# Side-chain changes in a minibinder for Bacillus subtilis YazA

The target is the UPF0213 protein YazA from Bacillus subtilis.

Target sequence: METNNHFFYVVKCKDNSWYAGYTNDLHKRVKTHNDGKGAKYTKVRRPVELIFAESFSTKREAMQAEYYFKKLTRKKKELYIEEKRNSKEAVYVKAPNEL

Starting binder sequence: DDYYERRRYVERLRDEDGNELEVVYEISVSRYSNGQVLRTVKLVLFSPKRPRPRRAFVLIWGEIGDRLLERIAEMAVRNIVEVYNERERARAAQ

The predicted pose of the binder on its target:
Amino acid sequence: METNNHFFYVVKCKDNSWYAGYTNDLHKRVKTHNDGKGAKYTKVRRPVELIFAESFSTKREAMQAEYYFKKLTRKKKELYIEEKRNSKEAVYVKAPNEL
Amino acid sequence: DDYYERRRYVERLRDEDGNELEVVYEISVSRYSNGQVLRTVKLVLFSPKRPRPRRAFVLIWGEIGDRLLERIAEMAVRNIVEVYNERERARAAQ
Repeated sequence: METNNHFFYVVKCKDNSWYAGYTNDLHKRVKTHNDGKGAKYTKVRRPVELIFAESFSTKREAMQAEYYFKKLTRKKKELYIEEKRNSKEAVYVKAPNEL
Repeated sequence: DDYYERRRYVERLRDEDGNELEVVYEISVSRYSNGQVLRTVKLVLFSPKRPRPRRAFVLIWGEIGDRLLERIAEMAVRNIVEVYNERERARAAQ
């Protein structure tokens, strides 16, 4: 059975700035950014690191989350990510220090 | 020399009412030329009681062993089913 997801995601750039976007393939999108074929913003700030992603059933929902997130201050963006990381529906693990 | 691998799994479980649930999950691994490793677990729960599946997602950074990855995937399956059961109990209470 083929399954597809829609992702709102956030990457951290080399200069510690954040870039938010939409994709249906996180692994491919991170590669595209780091190959310099992504956005102009990330191209000159490579390498980028995926720091957050949120999965949705529809593209519209993922893009709405992206739109909402982009309008937040950096502090509120941090709070948004922290709140979602505490959700049972999303688990963020950084080996070896977090489960 | 980038590396990408994807493996798909299916678990069949029962909800609290005995209905068969299906959890399809996909473990994906990328290793990028800059040394970063990205591992994800993407989960979809199908229930005969609901037309829309539930989705869950796990993002894992860095190197971890296969045993820990399996444990994380097992926990993610338990969590998506737990959330489903919580939502079904809430509906029954309305």

Structures and outcomes alike are computed, not measured, with the effect of each change inferred from a predicted interface.

## Trial 1: Tyr32Phe, Phe46Arg and Phe57Val

In the starting binder, Tyr32 rests on target Val30 and Lys31 and hydrogen-bonds to the backbone of His27. Binder Phe46 has no steady partner, while Phe57 lies against target Phe7, Leu26 and Ala53.

Together, the changes are predicted to be tolerated without benefit, so the start remains the working design. Phe32 loses the hydrogen bond, Arg46 grazes the target's amino terminus, and Val57 retains only target Phe7. New hydrogen bonds from binder Arg55 to the target backbone may offset the losses.

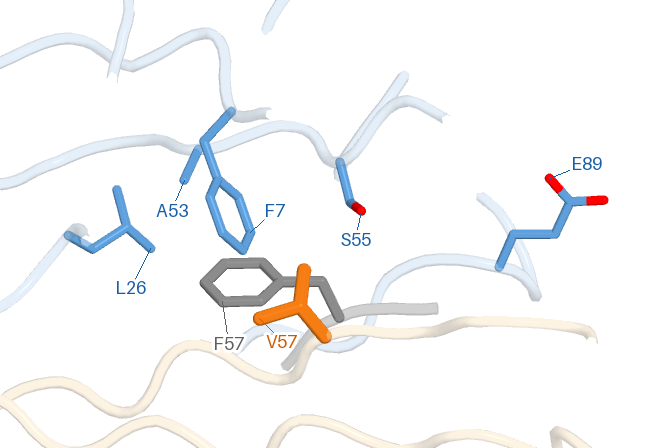
Phe57Val, with the old side chain in gray, the new one in orange, and target Phe7, Leu26, Ala53, Ser55 and Glu89 in blue. The close-ups each come from a single predicted structure, whose polar contacts are dashed; the text counts only contacts that most of the models share.

## Trial 2: Tyr32Phe

Made alone, this change removes the hydroxyl that links the binder's second strand to the backbone of target His27. Predicted affinity is essentially unchanged, and tyrosine stays. The phenyl ring still covers target Val30 and Lys31, which suggests that the hydroxyl adds little to this packing.

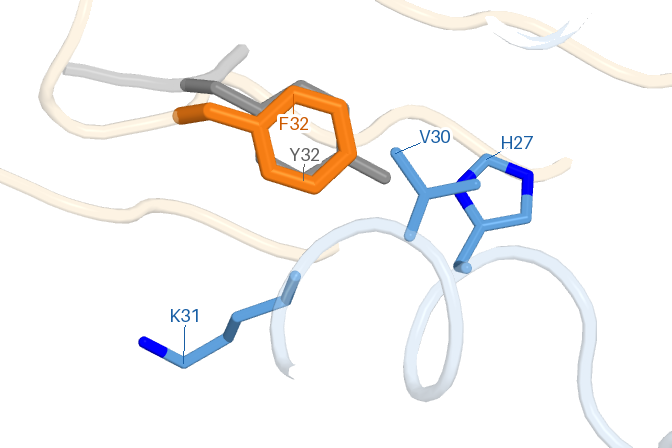
Tyr32Phe beside target His27, Val30 and Lys31.

## Trial 3: Phe57Tyr

A hydroxyl is added to the fourth-strand ring that meets target Phe7, Leu26 and Ala53. The change is expected to reduce affinity and is dropped. The binder can no longer be placed with confidence, so its contacts are unknown. One plausible cause is the cost of burying a polar group in a nonpolar patch.

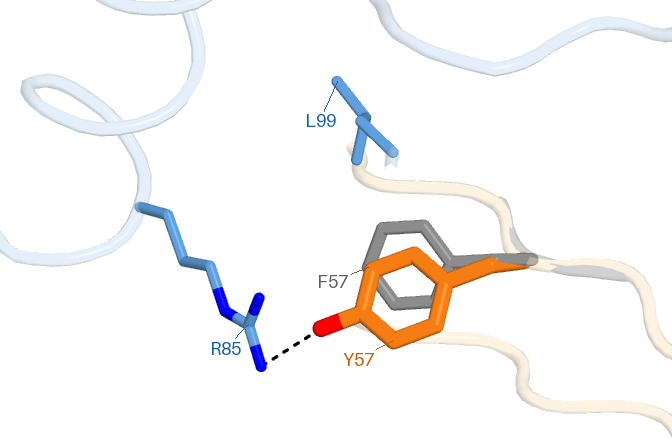
Phe57Tyr, with the previous binder overlaid on the new pose, and target Arg85 and Leu99.

## Trial 4: Gln36Leu

Gln36, on the binder's third strand, hydrogen-bonds to the backbone of target Val48. Leucine is predicted to be severely damaging, and glutamine is retained. No reliable binding arrangement emerges. A hydrocarbon side chain cannot satisfy a backbone polar group, so it may be poorly suited to this target loop.

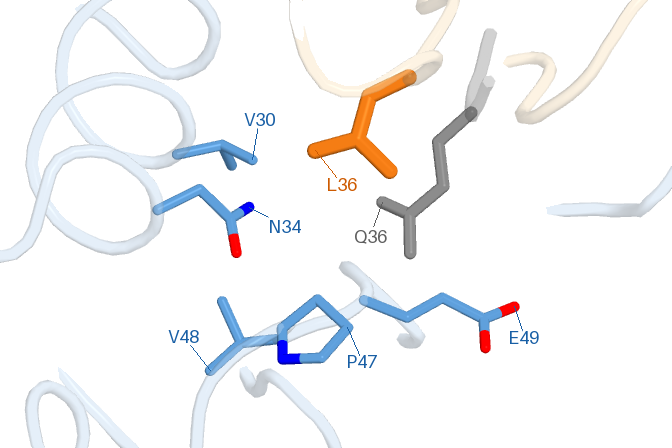
Gln36Leu with target Val30, Asn34, Pro47, Val48 and Glu49.

## Trial 5: Tyr32Phe, Lys42Val and Trp61Asn

Tyr32Phe returns at target Val30 and Lys31 with two other changes. Lys42, on the binder's third strand, only brushes target Phe7 and the amino-terminal loop. Trp61, on the fourth, leans on target Ile51 and Lys94 and pairs its backbone with Ala95.

The combination is expected to enhance affinity greatly and becomes the working design. Phe32 keeps its packing, and Val42 settles against target Phe7. Asn61 hydrogen-bonds to target Glu49 and the backbone of Leu50, while its main chain pairs with both Val93 and Ala95.

Valine favors strands and offers the aromatic ring a nonpolar neighbor, and asparagine may secure the pairing between binder and target strands. Tyr32Phe was neutral alone, which points toward the other two changes, but their contributions cannot be separated.

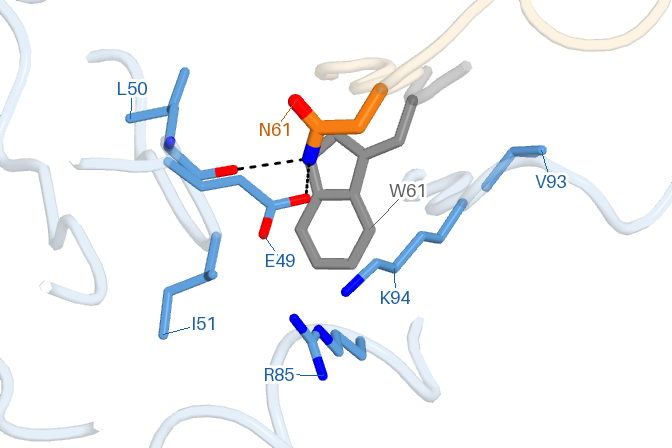
Trp61Asn among target Glu49, Leu50, Ile51, Arg85, Val93 and Lys94.

## Trial 6: Arg39Leu

Arg39, on the binder's third strand, makes only glancing contact with target His27. Leucine is predicted to be neutral and is not adopted. It stays just as peripheral, so the positive charge here appears to contribute little to recognition.

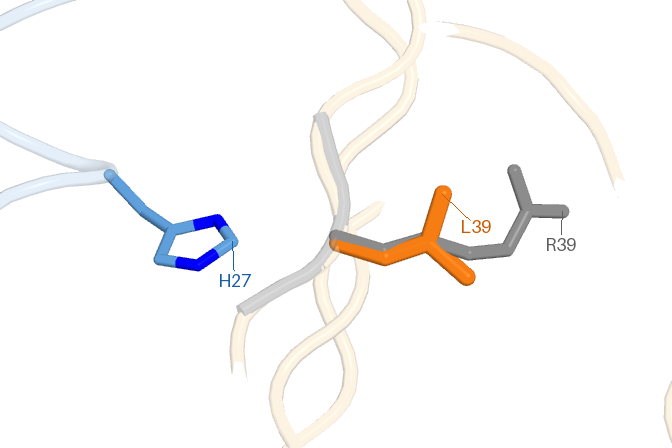
Arg39Leu near target His27.

## Trial 7: Glu22Leu

Binder Glu22, on the second strand, scarcely reaches target Met1. With leucine, expected affinity holds steady, and the working design stands. The new side chain does pack against that methionine, but a chain terminus is often mobile and may offer little reward for contact.

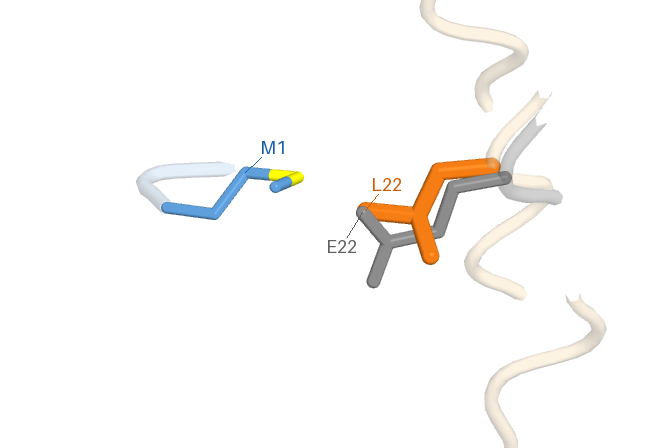
Glu22Leu next to target Met1.

## Trial 8: Gly65Ser

Gly65 lies in the loop after the binder's fourth strand and has no lasting contact with the target. Serine is predicted to be slightly advantageous and is carried forward. It finds no partner either, so direct contacts do not explain the gain. Serine may restrict the loop's flexibility; elsewhere, binder Arg87 gains a salt bridge to target Glu89.

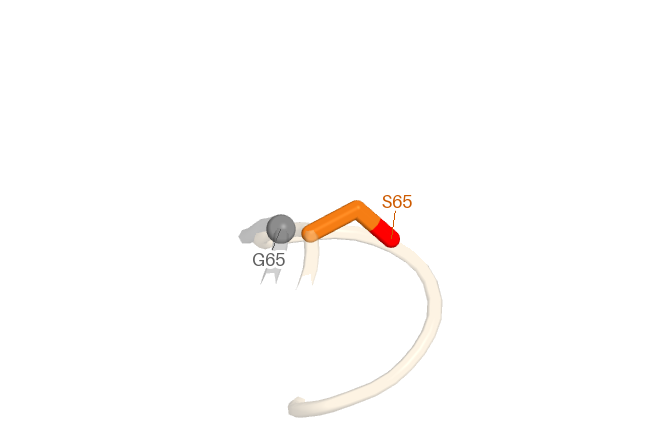
Gly65Ser, with no target residue near enough to be drawn.

## Trial 9: Val42Phe

Binder Val42 sits against target Phe7. Enlarging it to phenylalanine is expected to reduce affinity, so valine stays. The ring reaches target Asn5 and Ser55 as well as Phe7, but binder Val24, Val44 and Arg55 lose contacts with target Thr3. The added bulk probably displaces the target's amino-terminal loop, costing more than the wider contact returns.

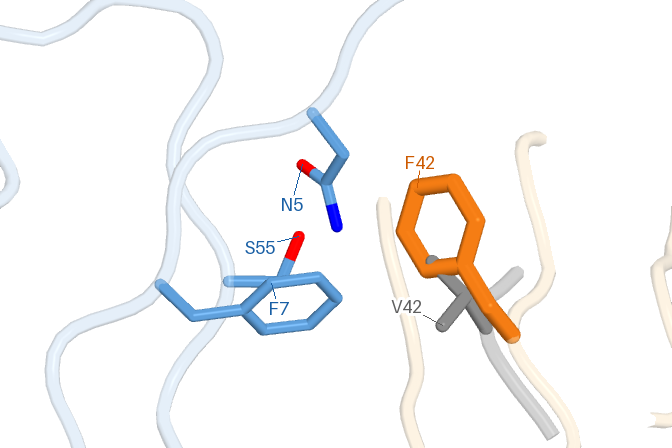
Val42Phe with target Asn5, Phe7 and Ser55.

## Trial 10: Val24Ala

On the binder's second strand, Val24 touches target Thr3. Trimming it to alanine is predicted to be tolerated, with no gain to carry forward. Ala24 only skims target Met1 and Thr3, while binder Glu22 picks up contacts with Met1. This edge of the interface seems able to trade one small contact for another.

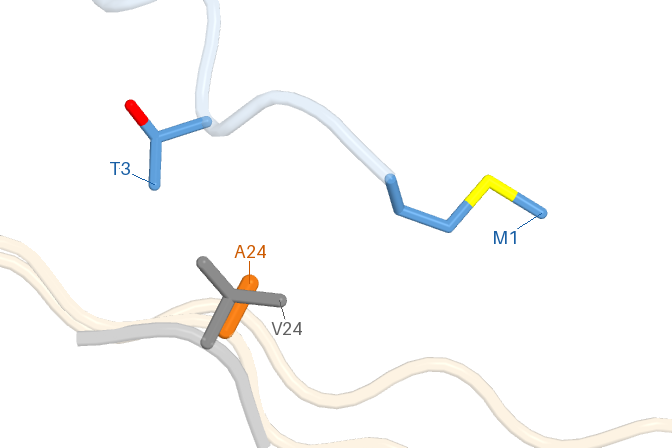
Val24Ala near target Met1 and Thr3.

## Trial 11: Ser28Gln, Arg55Thr and Phe57Lys

Binder Ser28 abuts target His27. Binder Arg55 hydrogen-bonds to target Asn5, Ser55, Ser57 and the backbone of Thr3, and Phe57 covers the target's Phe7, Leu26 and Ala53.

A large loss of affinity is predicted, and the set is rejected. The binder adopts another pose, in which Gln28 grazes target Lys88, Thr55 has no steady partner, and Lys57 lies near the like charge of target Arg85. Placing a charge on the nonpolar patch and removing the arginine's hydrogen bonds could both contribute, though no single change can be blamed.

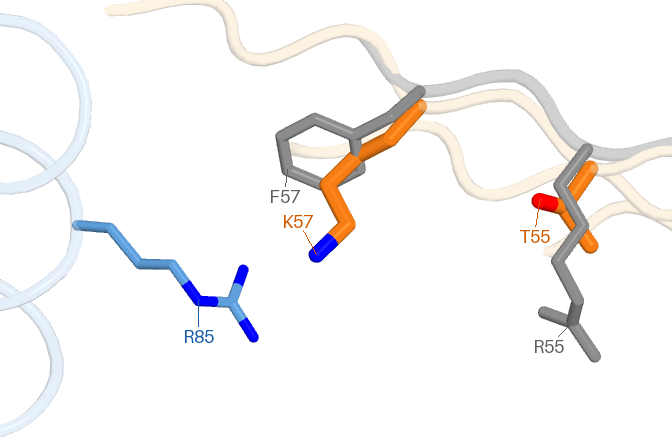
Phe57Lys and Arg55Thr, with the previous binder overlaid on the new pose, and target Arg85.

## Trial 12: Ile72Asp

In the working design, Ile72 of the binder's helix makes no consistent target contact. Aspartate is expected to reduce affinity slightly and is not kept. It forms a salt bridge with target Lys94, while several contacts with target Thr3 disappear. The ion pair may not repay the cost of putting a charged, poor helix former in place of a hydrophobic residue.

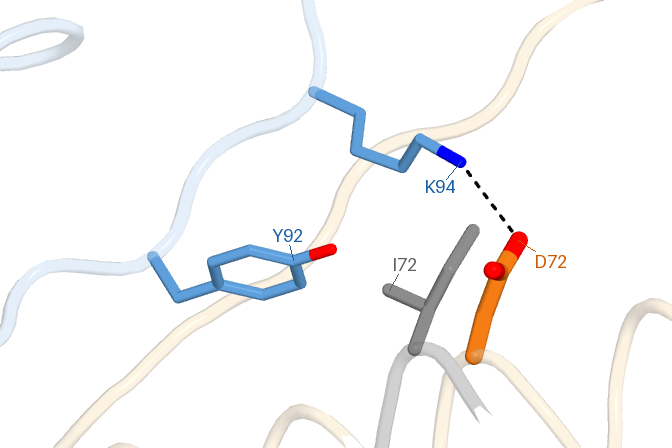
Ile72Asp with target Tyr92 and Lys94.

## Trial 13: Tyr4Thr, Asn34Tyr and Gln36Tyr

Tyr4, on the binder's first strand, rests on target His27. The binder's loop residue Asn34 lightly touches target Pro47 and the target's own Asn34, while binder Gln36 hydrogen-bonds to target Asn34 and the backbone of Val48.

These changes are predicted to be highly damaging and are discarded. The modelled pose is too uncertain for contacts to be read. Replacing Gln36 with a largely hydrophobic residue recalls Gln36Leu, but the other changes may share responsibility.

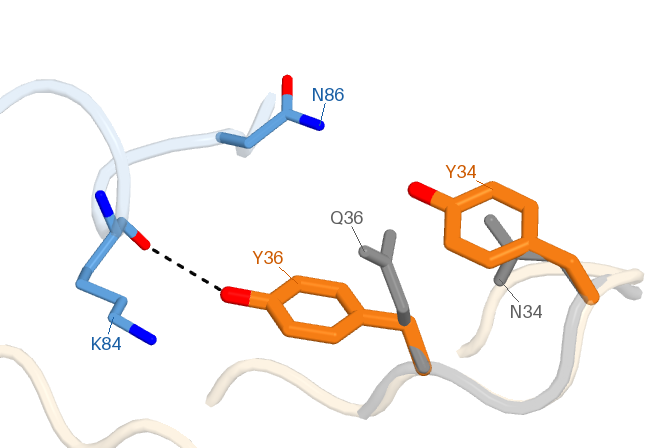
Gln36Tyr and Asn34Tyr, with the previous binder overlaid on the new pose, and target Lys84 and Asn86.

## Trial 14: Arg39Tyr

Binder Arg39, at the fringe of target His27, now becomes aromatic. Tyrosine is predicted to be advantageous and joins the working design. Its own contact remains marginal and does not account for the result. Elsewhere, binder Phe57 and Leu59 gain backbone hydrogen bonds to target Glu89 and Val91, respectively. Since leucine brought no benefit, charge removal alone is an unlikely cause; tyrosine may instead steady the binder's sheet.

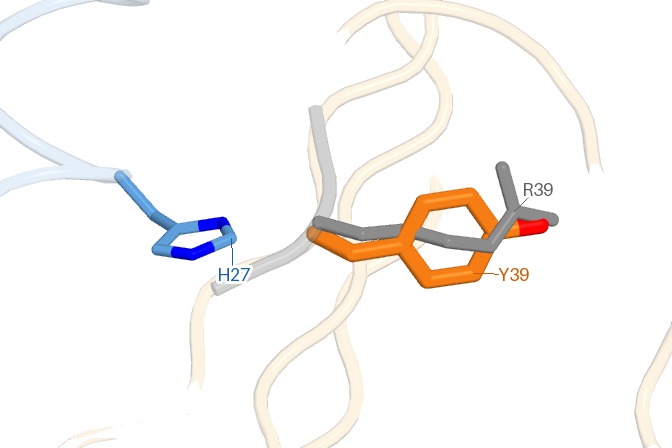
Arg39Tyr near target His27.

## Trial 15: Gln36Arg, Phe46Arg and Phe57Val

Binder Gln36 hydrogen-bonds to target Asn34 and Val48, and Phe46 now touches target Met1. Binder Phe57 contacts target Phe7, Leu26, Ala53 and Tyr92.

Little net effect on affinity is expected, and the working design is unchanged. Arg36 gives up the hydrogen bonds and lies against target Pro47, while Arg46 still meets Met1. Val57 contacts target Phe7, Ala53 and Ser55 and preserves the backbone pairing. The glutamine's hydrogen bonds thus seem dispensable in this setting, and polarity may be what distinguishes arginine from leucine there.

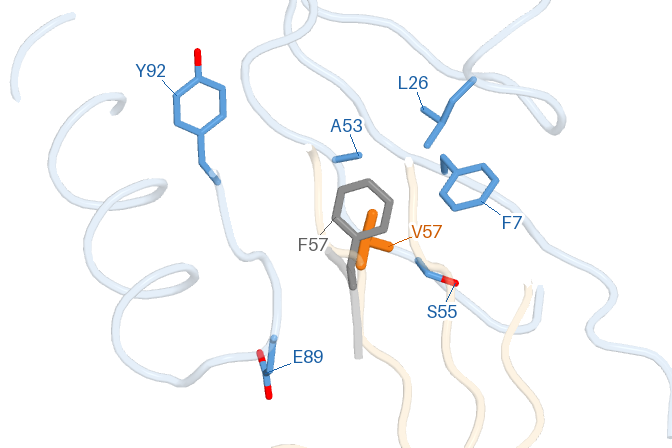
Phe57Val among target Phe7, Leu26, Ala53, Ser55, Glu89 and Tyr92.

## Trial 16: Ile60Leu

Ile60, on the binder's fourth strand, packs against target Val93. Its isomer leucine is predicted to be damaging and is set aside. The Val93 contact survives, but the backbone hydrogen bonds gained in Trial 14 are lost. Isoleucine branches at the beta carbon, which favors an extended chain and may keep the paired strands aligned.

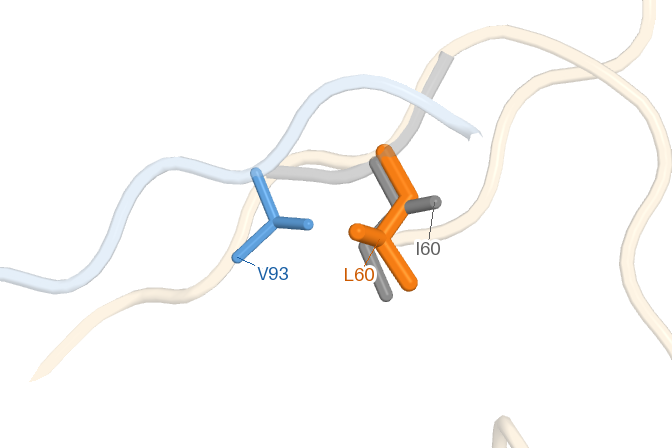
Ile60Leu beside target Val93.

## Trial 17: Phe57Leu

The binder ring that spans target Phe7, Leu26, Ala53 and Tyr92 gives way to an aliphatic side chain. The change is predicted to be tolerated but no better, so phenylalanine remains. Leu57 keeps target Phe7 and Ala53 and the backbone bonds to Glu89 and Val91. Taken with the valine, tyrosine and lysine variants, this suggests that nonpolar character matters more here than aromaticity.

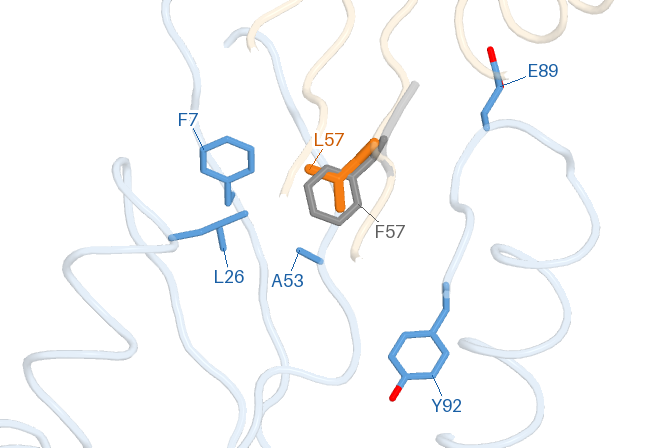
Phe57Leu with target Phe7, Leu26, Ala53, Glu89 and Tyr92.

## Trial 18: Ile80Asn

Ile80, in the binder's helix, has only a faint contact with target Glu89. Asparagine is expected to reduce affinity, and isoleucine is kept. Asn80 packs against Glu89 and hydrogen-bonds to its backbone, while binder Phe57 loses its own backbone bond to that residue. The new amide may compete with strand pairing, or weaken the packing of the helix within the binder.

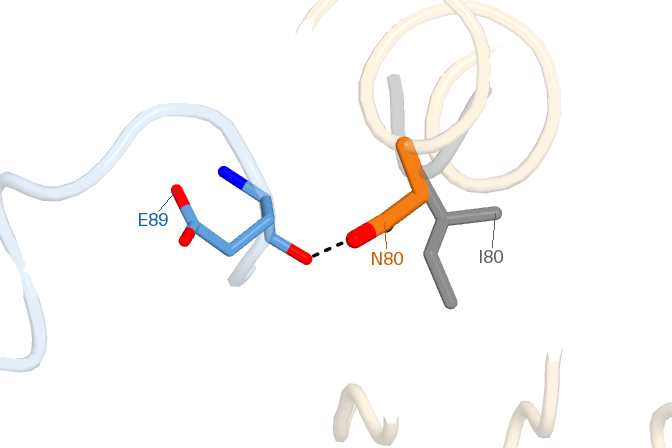
Ile80Asn next to target Glu89.

## The final design

The best design overall is the working design from Trial 14, carrying Tyr32Phe, Arg39Tyr, Lys42Val, Trp61Asn and Gly65Ser. It has a confidently modelled interface and is predicted to bind far better than the start.

Final binder sequence: DDYYERRRYVERLRDEDGNELEVVYEISVSRFSNGQVLYTVVLVLFSPKRPRPRRAFVLINGEISDRLLERIAEMAVRNIVEVYNERERARAAQ

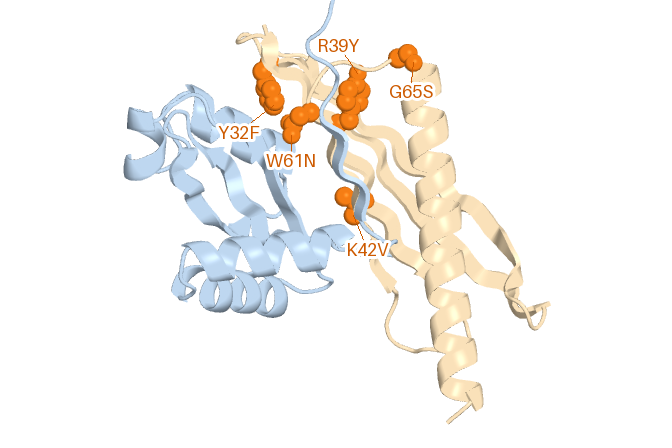
The final complex, with the target in pale blue, the binder in pale orange, and side chains that differ from the start as orange spheres.

## What YazA wants from a binder

The predictions favor a binder whose fourth strand pairs with the target backbone from Glu89 to Ala95. Along that strand, they favor a nonpolar residue at position 57 facing target Phe7 and Ala53, with leucine serving about as well as phenylalanine, and beta-branched isoleucine at 60. Asparagine at 61, bonding to target Glu49 and Leu50, and compact valine at 42, against target Phe7, are favored as part of one combination.

Around this core, the preferred models place an aromatic ring at binder position 32 on target Val30 and Lys31, and a polar side chain at 36 near target Pro47 and Val48. Binder Ser30 and Thr40 hydrogen-bond to target His27, Arg55 to target Asn5 and Ser57, and Glu82 and Glu86 pair with target Lys88, although none of these five is tested alone. Binder Tyr39 and, slightly, Ser65 appear to help indirectly.

The predictions disfavor a polar group at binder position 57, leucine at 36 or 60, a bulky ring at 42, asparagine at 80 and, mildly, aspartate at 72. Extra packing on target Met1 brings no expected gain, and a new hydrogen bond or salt bridge may not pay when established contacts are lost along with it.